# Substitutions in a nanobody directed at an Ahc2-like protein

The starting design was a 119-residue nanobody that could not be placed with confidence on its target, a Kazachstania protein (or one domain of it) similar to Saccharomyces cerevisiae Ahc2. All structures and binding effects described here were inferred by computation, not measured.

Target sequence: MSKEHDYVQEFQGKDLEENEDLRALLQQKKYLERKLVEKQEFETKLQQLYDQIDRTKNYQELVDGLTNCRALLSEIFTREGQAKRNPLQAGQIELDWSKYGLDLAAYVAEHEQLLKSYEQGMLD

Starting nanobody: QVQLVESGGGLVQAGGSLRLSCAASGSTSNIRLMGWYRQAPGKQRELVATITISGYTAYADSVKGRFTISRDNAKNTVYLQMNSLKPEDTAVYYCRHLVRRGPSFVYYWGQGTQVTVSS

Modelled complex:
Amino acid sequence: MSKEHDYVQEFQGKDLEENEDLRALLQQKKYLERKLVEKQEFETKLQQLYDQIDRTKNYQELVDGLTNCRALLSEIFTREGQAKRNPLQAGQIELDWSKYGLDLAAYVAEHEQLLKSYEQGMLD
Amino acid sequence: QVQLVESGGGLVQAGGSLRLSCAASGSTSNIRLMGWYRQAPGKQRELVATITISGYTAYADSVKGRFTISRDNAKNTVYLQMNSLKPEDTAVYYCRHLVRRGPSFVYYWGQGTQVTVSS
Repeated sequence: MSKEHDYVQEFQGKDLEENEDLRALLQQKKYLERKLVEKQEFETKLQQLYDQIDRTKNYQELVDGLTNCRALLSEIFTREGQAKRNPLQAGQIELDWSKYGLDLAAYVAEHEQLLKSYEQGMLD
Repeated sequence: QVQLVESGGGLVQAGGSLRLSCAASGSTSNIRLMGWYRQAPGKQRELVATITISGYTAYADSVKGRFTISRDNAKNTVYLQMNSLKPEDTAVYYCRHLVRRGPSFVYYWGQGTQVTVSS
């Protein structure tokens, strides 16, 4: 038996297996990085809407801000539904969609009372 | 990480006035919505007044025109000026602040201050 023949066979098997493992890890890393960027962009959008509401000075600005928040709630509920249909990918990132929806809905509800009070003052 | 301390409660005759204060301490830079709630014996806690960081306000119908919520940003303090007090205003008054934590929120409650309005 040639030492070169055994070495080539063993090296060939290790190289193929290690390359496939490395490819899988790199693909998973790229996927997770992409998902992290998408999450960060969405969280930035949320923070911008909260800042818009926080800076409102009059009725129309509050109406505009709450309208934008309700549109984003609809998007959050859509993404929550998509994540439920694919639970294997959801376990690390998707849990935030439910929390985003609950928090934004609560924030909207708190500010809708302010809108109501302003509207009543306009009629009085 | 935010602590709220109410003060200014007490006993007052009907028609009188009181001014409640709610001082916030700790990590106060992210306080976004501030409010006063009250709970009379045997009743549920109810909203009295709220104010946003930009100064926009809302009131319960039962206190409109009598109570005024205001804020001193430099002191991290929210006030409730209560005028023309009625026996029905007798309650424990709580301040509550909504604090932003990134894309989420946390509520903090004070310990409460007793307001008693006598006939």

Residues were numbered sequentially along each chain, and every substitution was made in the binder.

## Arg96Leu

The predicted outcome of Arg96Leu was a loss of binding. The substitution removed a positive charge from CDR3, but neither design had a reliable placement, so no contact could explain the result. The starting design was retained.

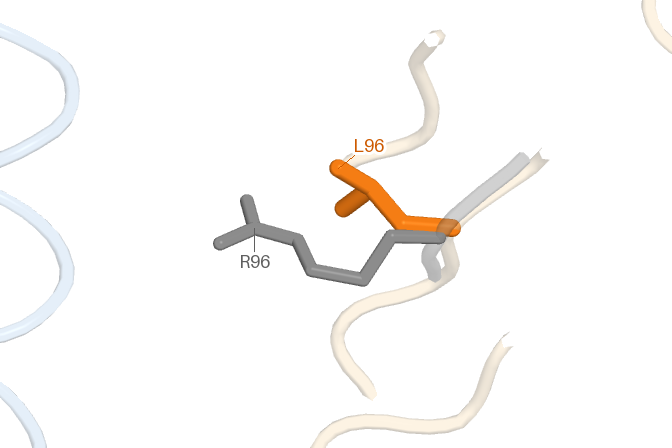
Arg96Leu, with the old binder laid onto the new pose, the old side chain gray and the new orange; target residues, blue elsewhere, were too distant to draw. Each close-up shows one of several predicted models, with close polar atoms joined by dashes; only those that persist from model to model count as bonds in the text.

## Ser54Arg + Tyr56Lys + Val106Glu

When Ser54Arg + Tyr56Lys + Val106Glu was modeled, it appeared to impair binding. With positive charges added to CDR2 and a negative one to CDR3, the nanobody still found no dependable position, leaving the cause unknown. The mutant was discarded.

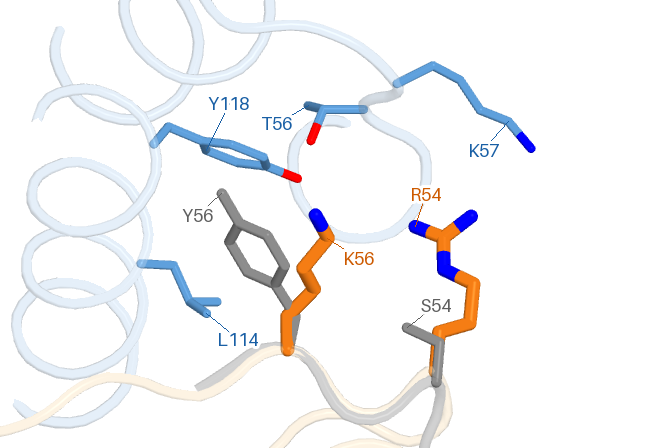
Tyr56Lys and Ser54Arg near target Thr56, Lys57 and Leu114, with the old binder laid onto the new pose.

## Phe105Ile

In short, Phe105Ile was predicted to bind far better. The nanobody now took up a defined position, with CDR3 Ile105 lying against target Asp103 and Tyr107 and hydrogen bonding to that aspartate through its backbone. A compact, branched side chain probably fitted this helical surface better than an aromatic ring. The mutant became the best design so far.

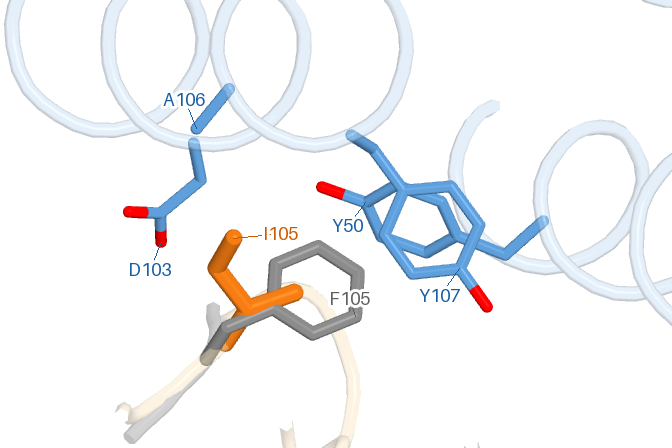
Phe105Ile among target Tyr50, Asp103, Ala106 and Tyr107.

## Tyr56Leu

The computed outcome of Tyr56Leu was a gain in binding. The CDR2 tyrosine had hydrogen bonded to the target's Thr56–Asn58 loop and rested against it and Leu62. Leucine instead met target Tyr59, while binder Ser54 lost a hydrogen bond to the backbone of target Asp54. Nonpolar packing may have been worth more here than polar bonds that compete with water. Leucine was carried forward.

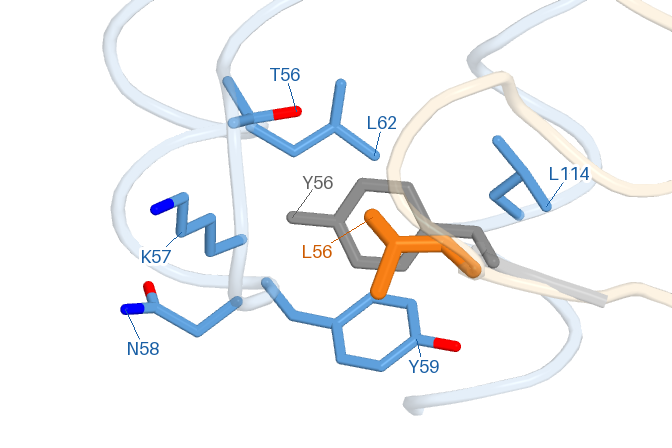
Tyr56Leu beside target Thr56, Lys57, Asn58, Tyr59 and Leu62.

## Ser104Ala

As modeled, Ser104Ala appeared to leave binding essentially unaffected. The CDR3 serine had only grazed target Lys99 and Asp103, and alanine grazed the latter, suggesting that the hydroxyl contributed little. The mutant was not adopted.

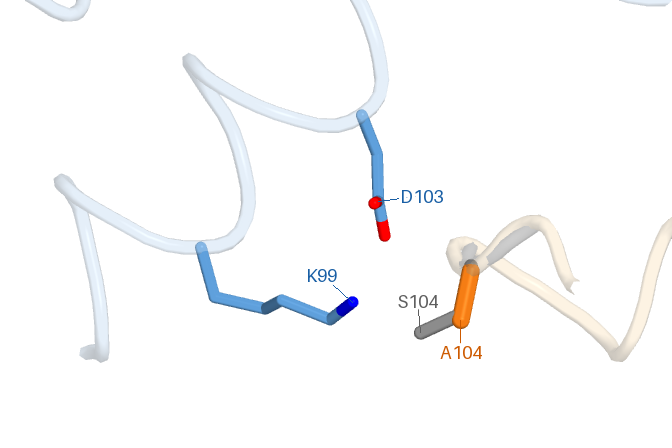
Ser104Ala near target Lys99 and Asp103.

## Leu56Ile

The prediction for Leu56Ile was likely worse binding. The CDR2 side chain left target Tyr59 for Lys57 and Leu114, and binder Tyr107 stopped packing against target Glu110. Branching closer to the backbone may have steered the residue away from the tyrosine ring, implying that hydrophobicity alone was insufficient. Leucine stayed.

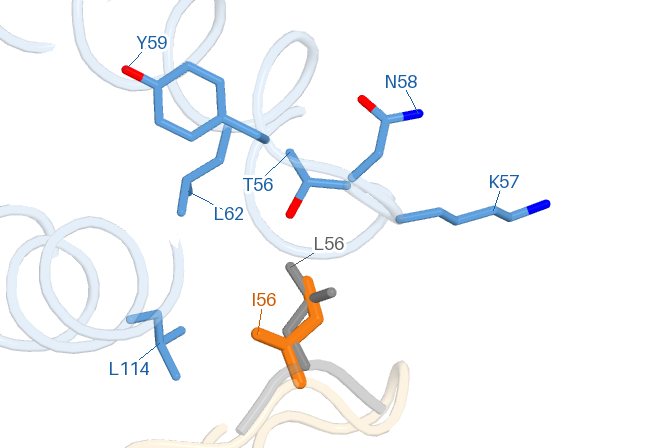
Leu56Ile among target Lys57, Tyr59 and Leu114.

## Ser54Lys + Ser104Ala + Tyr107Phe

Ser54Lys + Ser104Ala + Tyr107Phe yielded a predicted gain in binding. In CDR2, serine's hydrogen bond to the backbone of target Thr56 gave way to a long lysine lying along target Arg55, Thr56 and Lys57. In CDR3, Ala104 remained peripheral, while Phe107 gave up the tyrosine's hydrogen bond to target Glu110, stayed against that residue and reached target Ala106. Broader packing may have helped, although no single substitution could be credited. All three entered the best design so far.

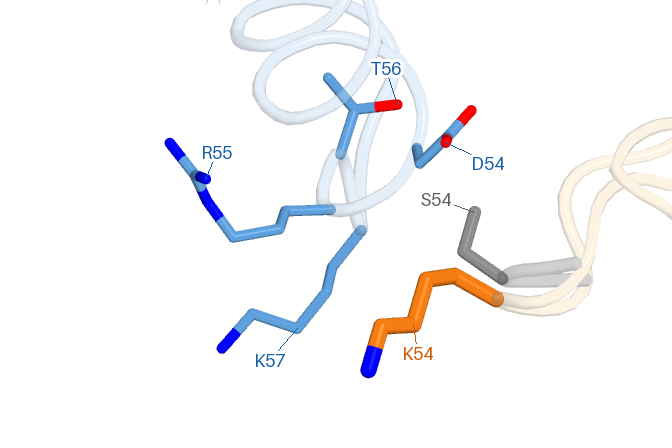
Ser54Lys beside target Asp54, Arg55, Thr56 and Lys57.

## Pro103Gly

In the model, Pro103Gly appeared to impair binding severely. Glycine preserved the backbone hydrogen bond to target Tyr50 but lost proline's contacts with target Glu43 and Gln47, and binder Phe107 parted from target Ala106. The ring probably both covered the helix and stiffened CDR3, and proline was retained.

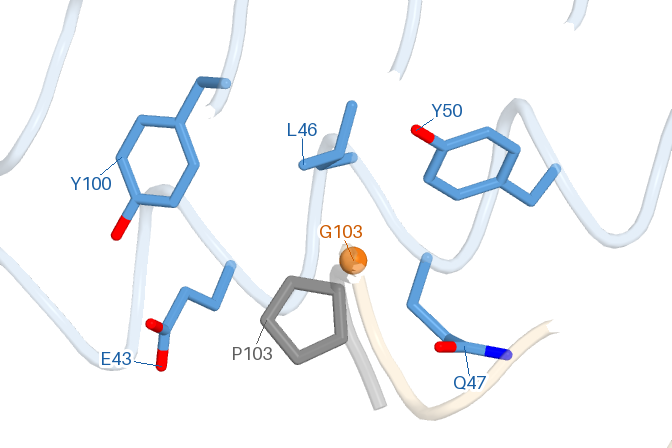
Pro103Gly near target Glu43, Gln47 and Tyr50.

## Arg100Asn

Put briefly, Arg100Asn was expected to bind far worse. The CDR3 arginine had lain against target Tyr50 and Tyr107 while forming salt bridges with target Asp51 and Asp54. Asparagine offered only a hydrogen bond to target Gln47, and binder Leu56 lost contact with target Lys57. This acidic, aromatic patch seemed to need both reach and positive charge. The mutant was rejected.

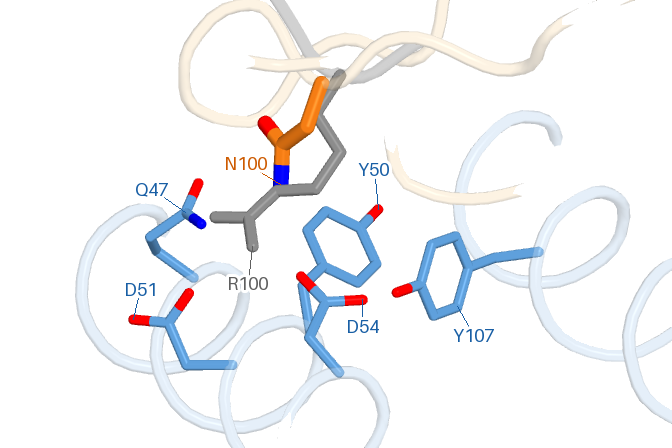
Arg100Asn among target Gln47, Tyr50, Asp51, Asp54 and Tyr107.

## Ile53Leu + Arg96Pro + Arg100Lys

The computed outcome of Ile53Leu + Arg96Pro + Arg100Lys was a large loss of binding. Binder Ile53 had touched target Asp54, while binder Arg96 had paired with target Glu110 and binder Arg100 with target Asp51 and Asp54. The mutant could no longer be placed reliably and was dropped. Lysine preserved a charge, whereas proline removed one and may have distorted the base of CDR3, but their effects could not be separated.

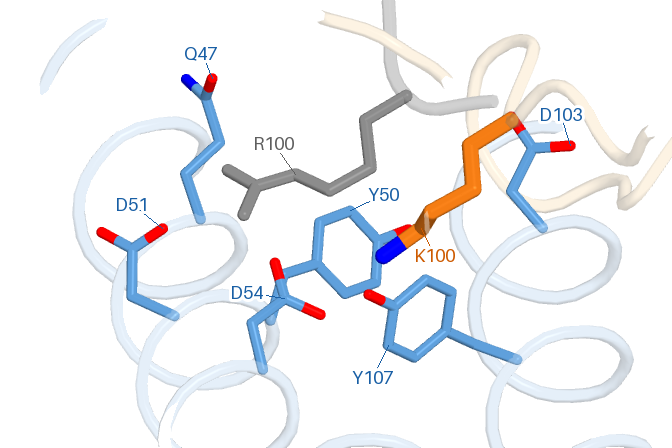
Arg100Lys laid onto the earlier design's pose, near target Tyr50, Asp51, Asp54 and Tyr107.

## Tyr59Asn

When modeled, Tyr59Asn seemed to leave binding about the same. Both side chains at this CDR2 position merely brushed target Ser117, consistent with a tolerant site at the rim of the interface. Tyrosine was kept.

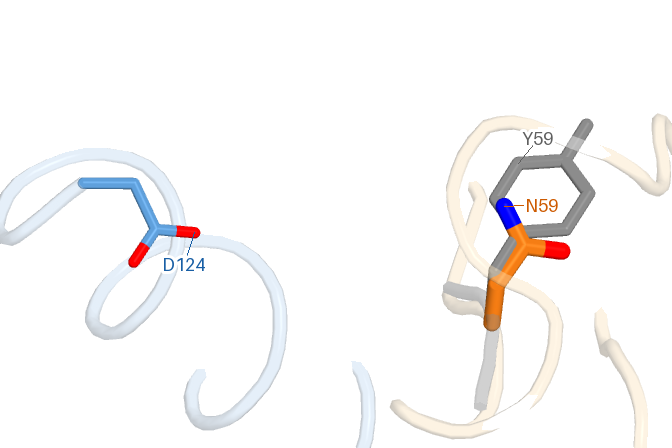
Tyr59Asn with target Asp124.

## Ile105Tyr

For Ile105Tyr, the prediction was much worse binding. Tyrosine still met target Tyr50 and Tyr107 but lost both the packing and the backbone hydrogen bond with target Asp103. Binder Arg100 also left target Tyr107, suggesting that the bulky ring disturbed its neighbors. Isoleucine stayed.

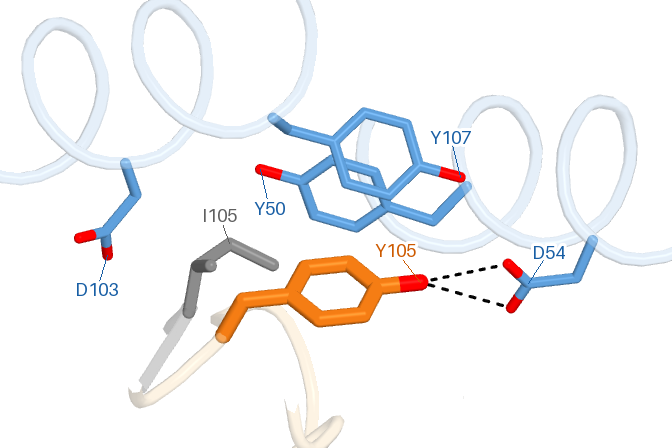
Ile105Tyr among target Tyr50, Asp54, Asp103 and Tyr107.

## Leu56Gln + Ala104Asn + Ile105Asn

Leu56Gln + Ala104Asn + Ile105Asn brought a large predicted loss of binding. Polar amides replaced the leucine lying along target Lys57–Tyr59, the peripheral alanine and the isoleucine beside target Tyr50 and Tyr107, and no dependable placement remained. Loss of nonpolar surface was a plausible cause, though the individual contributions were unresolved. None was kept.

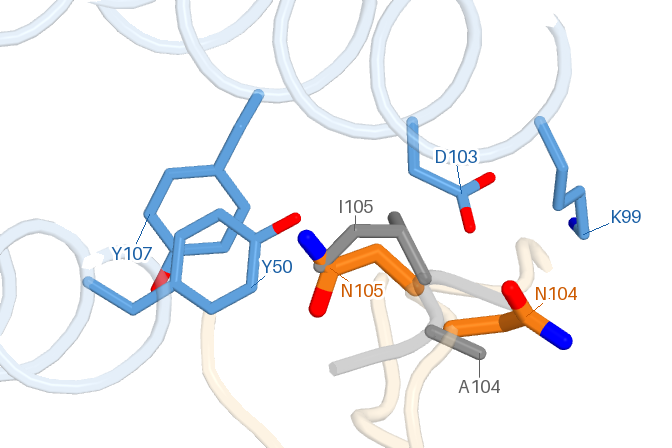
Ile105Asn and Ala104Asn laid onto the earlier design's pose, near target Tyr50, Lys99, Asp103 and Tyr107.

## Ile105His

As modeled, Ile105His appeared to weaken binding greatly. Like tyrosine, histidine retained target Tyr50 and Tyr107 but lost Asp103. Binder Leu98, Arg100 and Phe107 also shed contacts, which new ones at binder Leu56, Ala58 and Ala104 apparently could not offset. Even a smaller ring seemed ill suited, and the mutant was set aside.

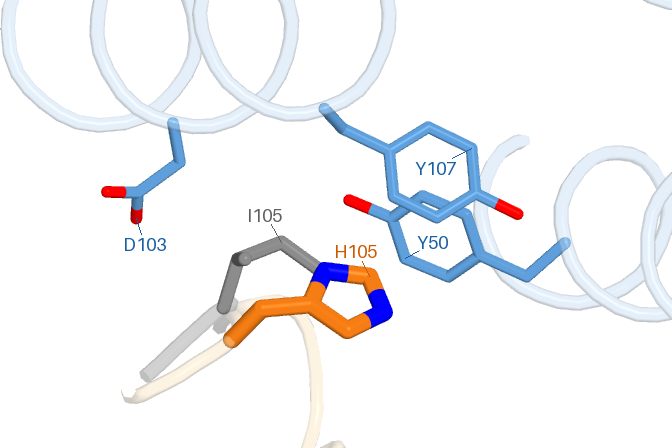
Ile105His beside target Tyr50, Asp103 and Tyr107.

## Tyr59Glu + Arg100Gly + Gly102Ala

In brief, Tyr59Glu + Arg100Gly + Gly102Ala was predicted to bind far worse. Binder Glu59 remained marginal, and Gly100 kept none of arginine's contacts. CDR3 rearranged, with Ala102 and Arg101 engaging target Tyr50 while binder Pro103 lost its hydrogen bond to that residue. The missing salt bridges probably contributed, as with Arg100Asn, but this mutant did not isolate them. It was discarded.

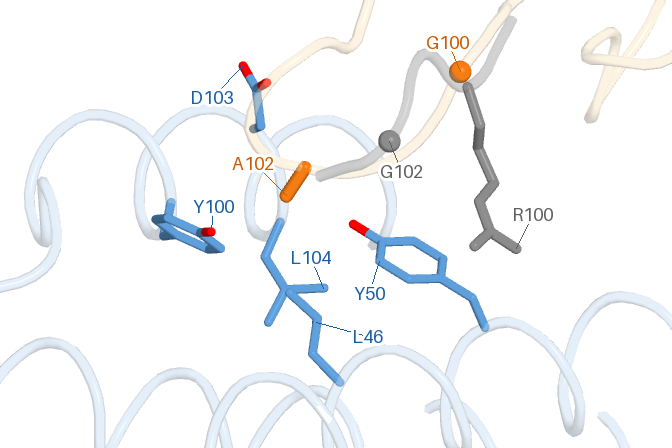
Gly102Ala and Arg100Gly near target Tyr50, Tyr100 and Asp103, with the old binder laid onto the new pose.

## Gly102Ser + Pro103Lys + Phe107Asn

The predicted outcome of Gly102Ser + Pro103Lys + Phe107Asn was a steep loss of binding. In CDR3, Ser102 made no lasting contact, and Lys103 exchanged proline's interactions for a salt bridge to target Glu43 and a backbone hydrogen bond to target Lys99. Binder Asn107 lost target Ala106 and scarcely reached Glu110. The new polar bonds presumably could not replace the lost packing and loop shape, and the mutant was dropped.

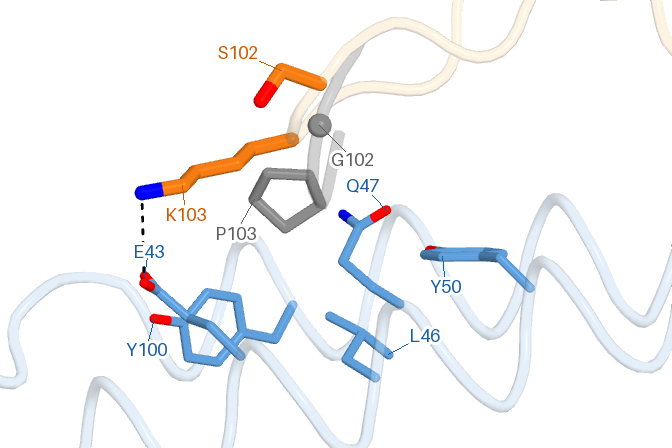
Pro103Lys and Gly102Ser near target Glu43, Gln47 and Tyr50.

## Gly102Thr

In the model, Gly102Thr appeared to impair binding sharply. Glycine had only skimmed target Gln47 and Tyr50, whereas threonine pressed against Gln47. Binder Pro103 gained target Tyr100, and binder Phe107 lost target Ala106. These contacts did not explain so large an effect; the loop may have needed a backbone conformation most accessible to glycine, which was retained.

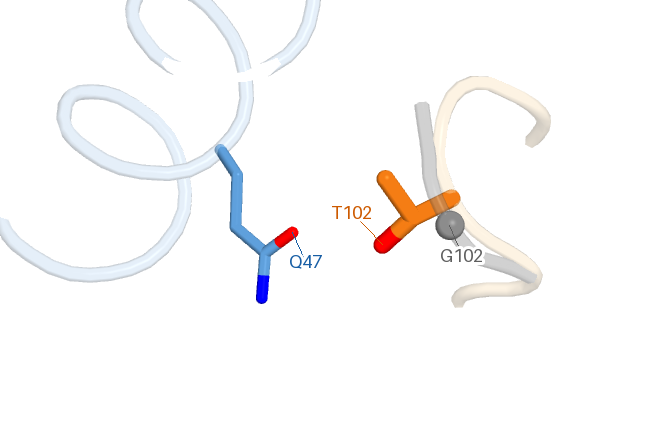
Gly102Thr beside target Gln47.

## Ile105Leu

For Ile105Leu, the expectation from modeling was far worse binding. Leucine preserved the contacts with target Tyr50, Asp103 and Tyr107, including the backbone hydrogen bond, but binder Arg100 again lost target Tyr107. That modest difference hardly accounted for the result, although isoleucine's exact shape may have helped to seat the arginine. Isoleucine was kept.

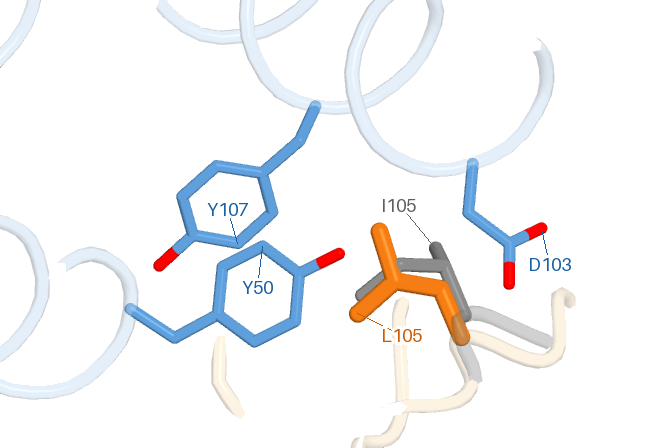
Ile105Leu beside target Tyr50, Asp103 and Tyr107.

## Ser54Lys + Tyr56Leu + Ser104Ala + Phe105Ile + Tyr107Phe

The best design overall combined these five substitutions. It had a confidently modeled interface and was predicted to bind far better than the starting nanobody.

Final sequence: QVQLVESGGGLVQAGGSLRLSCAASGSTSNIRLMGWYRQAPGKQRELVATITIKGLTAYADSVKGRFTISRDNAKNTVYLQMNSLKPEDTAVYYCRHLVRRGPAIVFYWGQGTQVTVSS

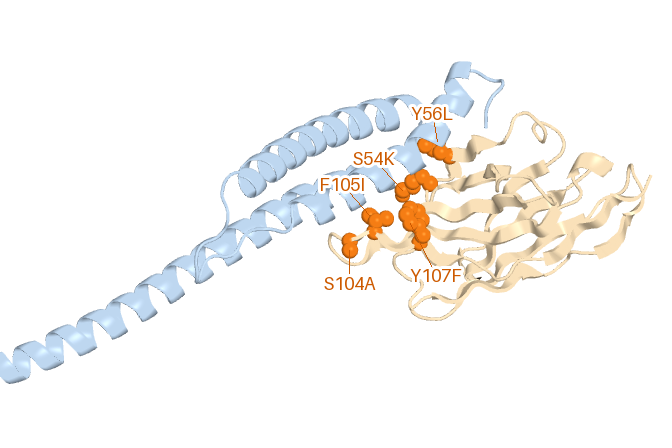
The final complex, with the target pale blue, the binder pale orange and the side chains differing from the start as orange spheres.

The predictions favored an interface built around CDR3. Position 105 called specifically for isoleucine against target Tyr50, Asp103 and Tyr107, and position 100 for a long, positive arginine bridging target Asp51 and Asp54. Between them, binder Gly102 and Pro103 were preferred, probably in part for loop shape. Binder Arg96, Leu98 and Phe107 surrounded target Glu110, although their separate contributions were not established. In CDR2, leucine was favored at position 56 against target Tyr59, while Lys54, adopted only in combination, lay along the adjoining target residues.

The predictions argued against rings or even leucine at binder position 105, short neutral residues at 100, added bulk at 102, removal of the proline at 103, and tyrosine or isoleucine at 56. Binder positions 59 and 104 tolerated the single substitutions tried. Overall, the models favored closely fitting side chains and intact arginine salt bridges over added contacts that disturbed them.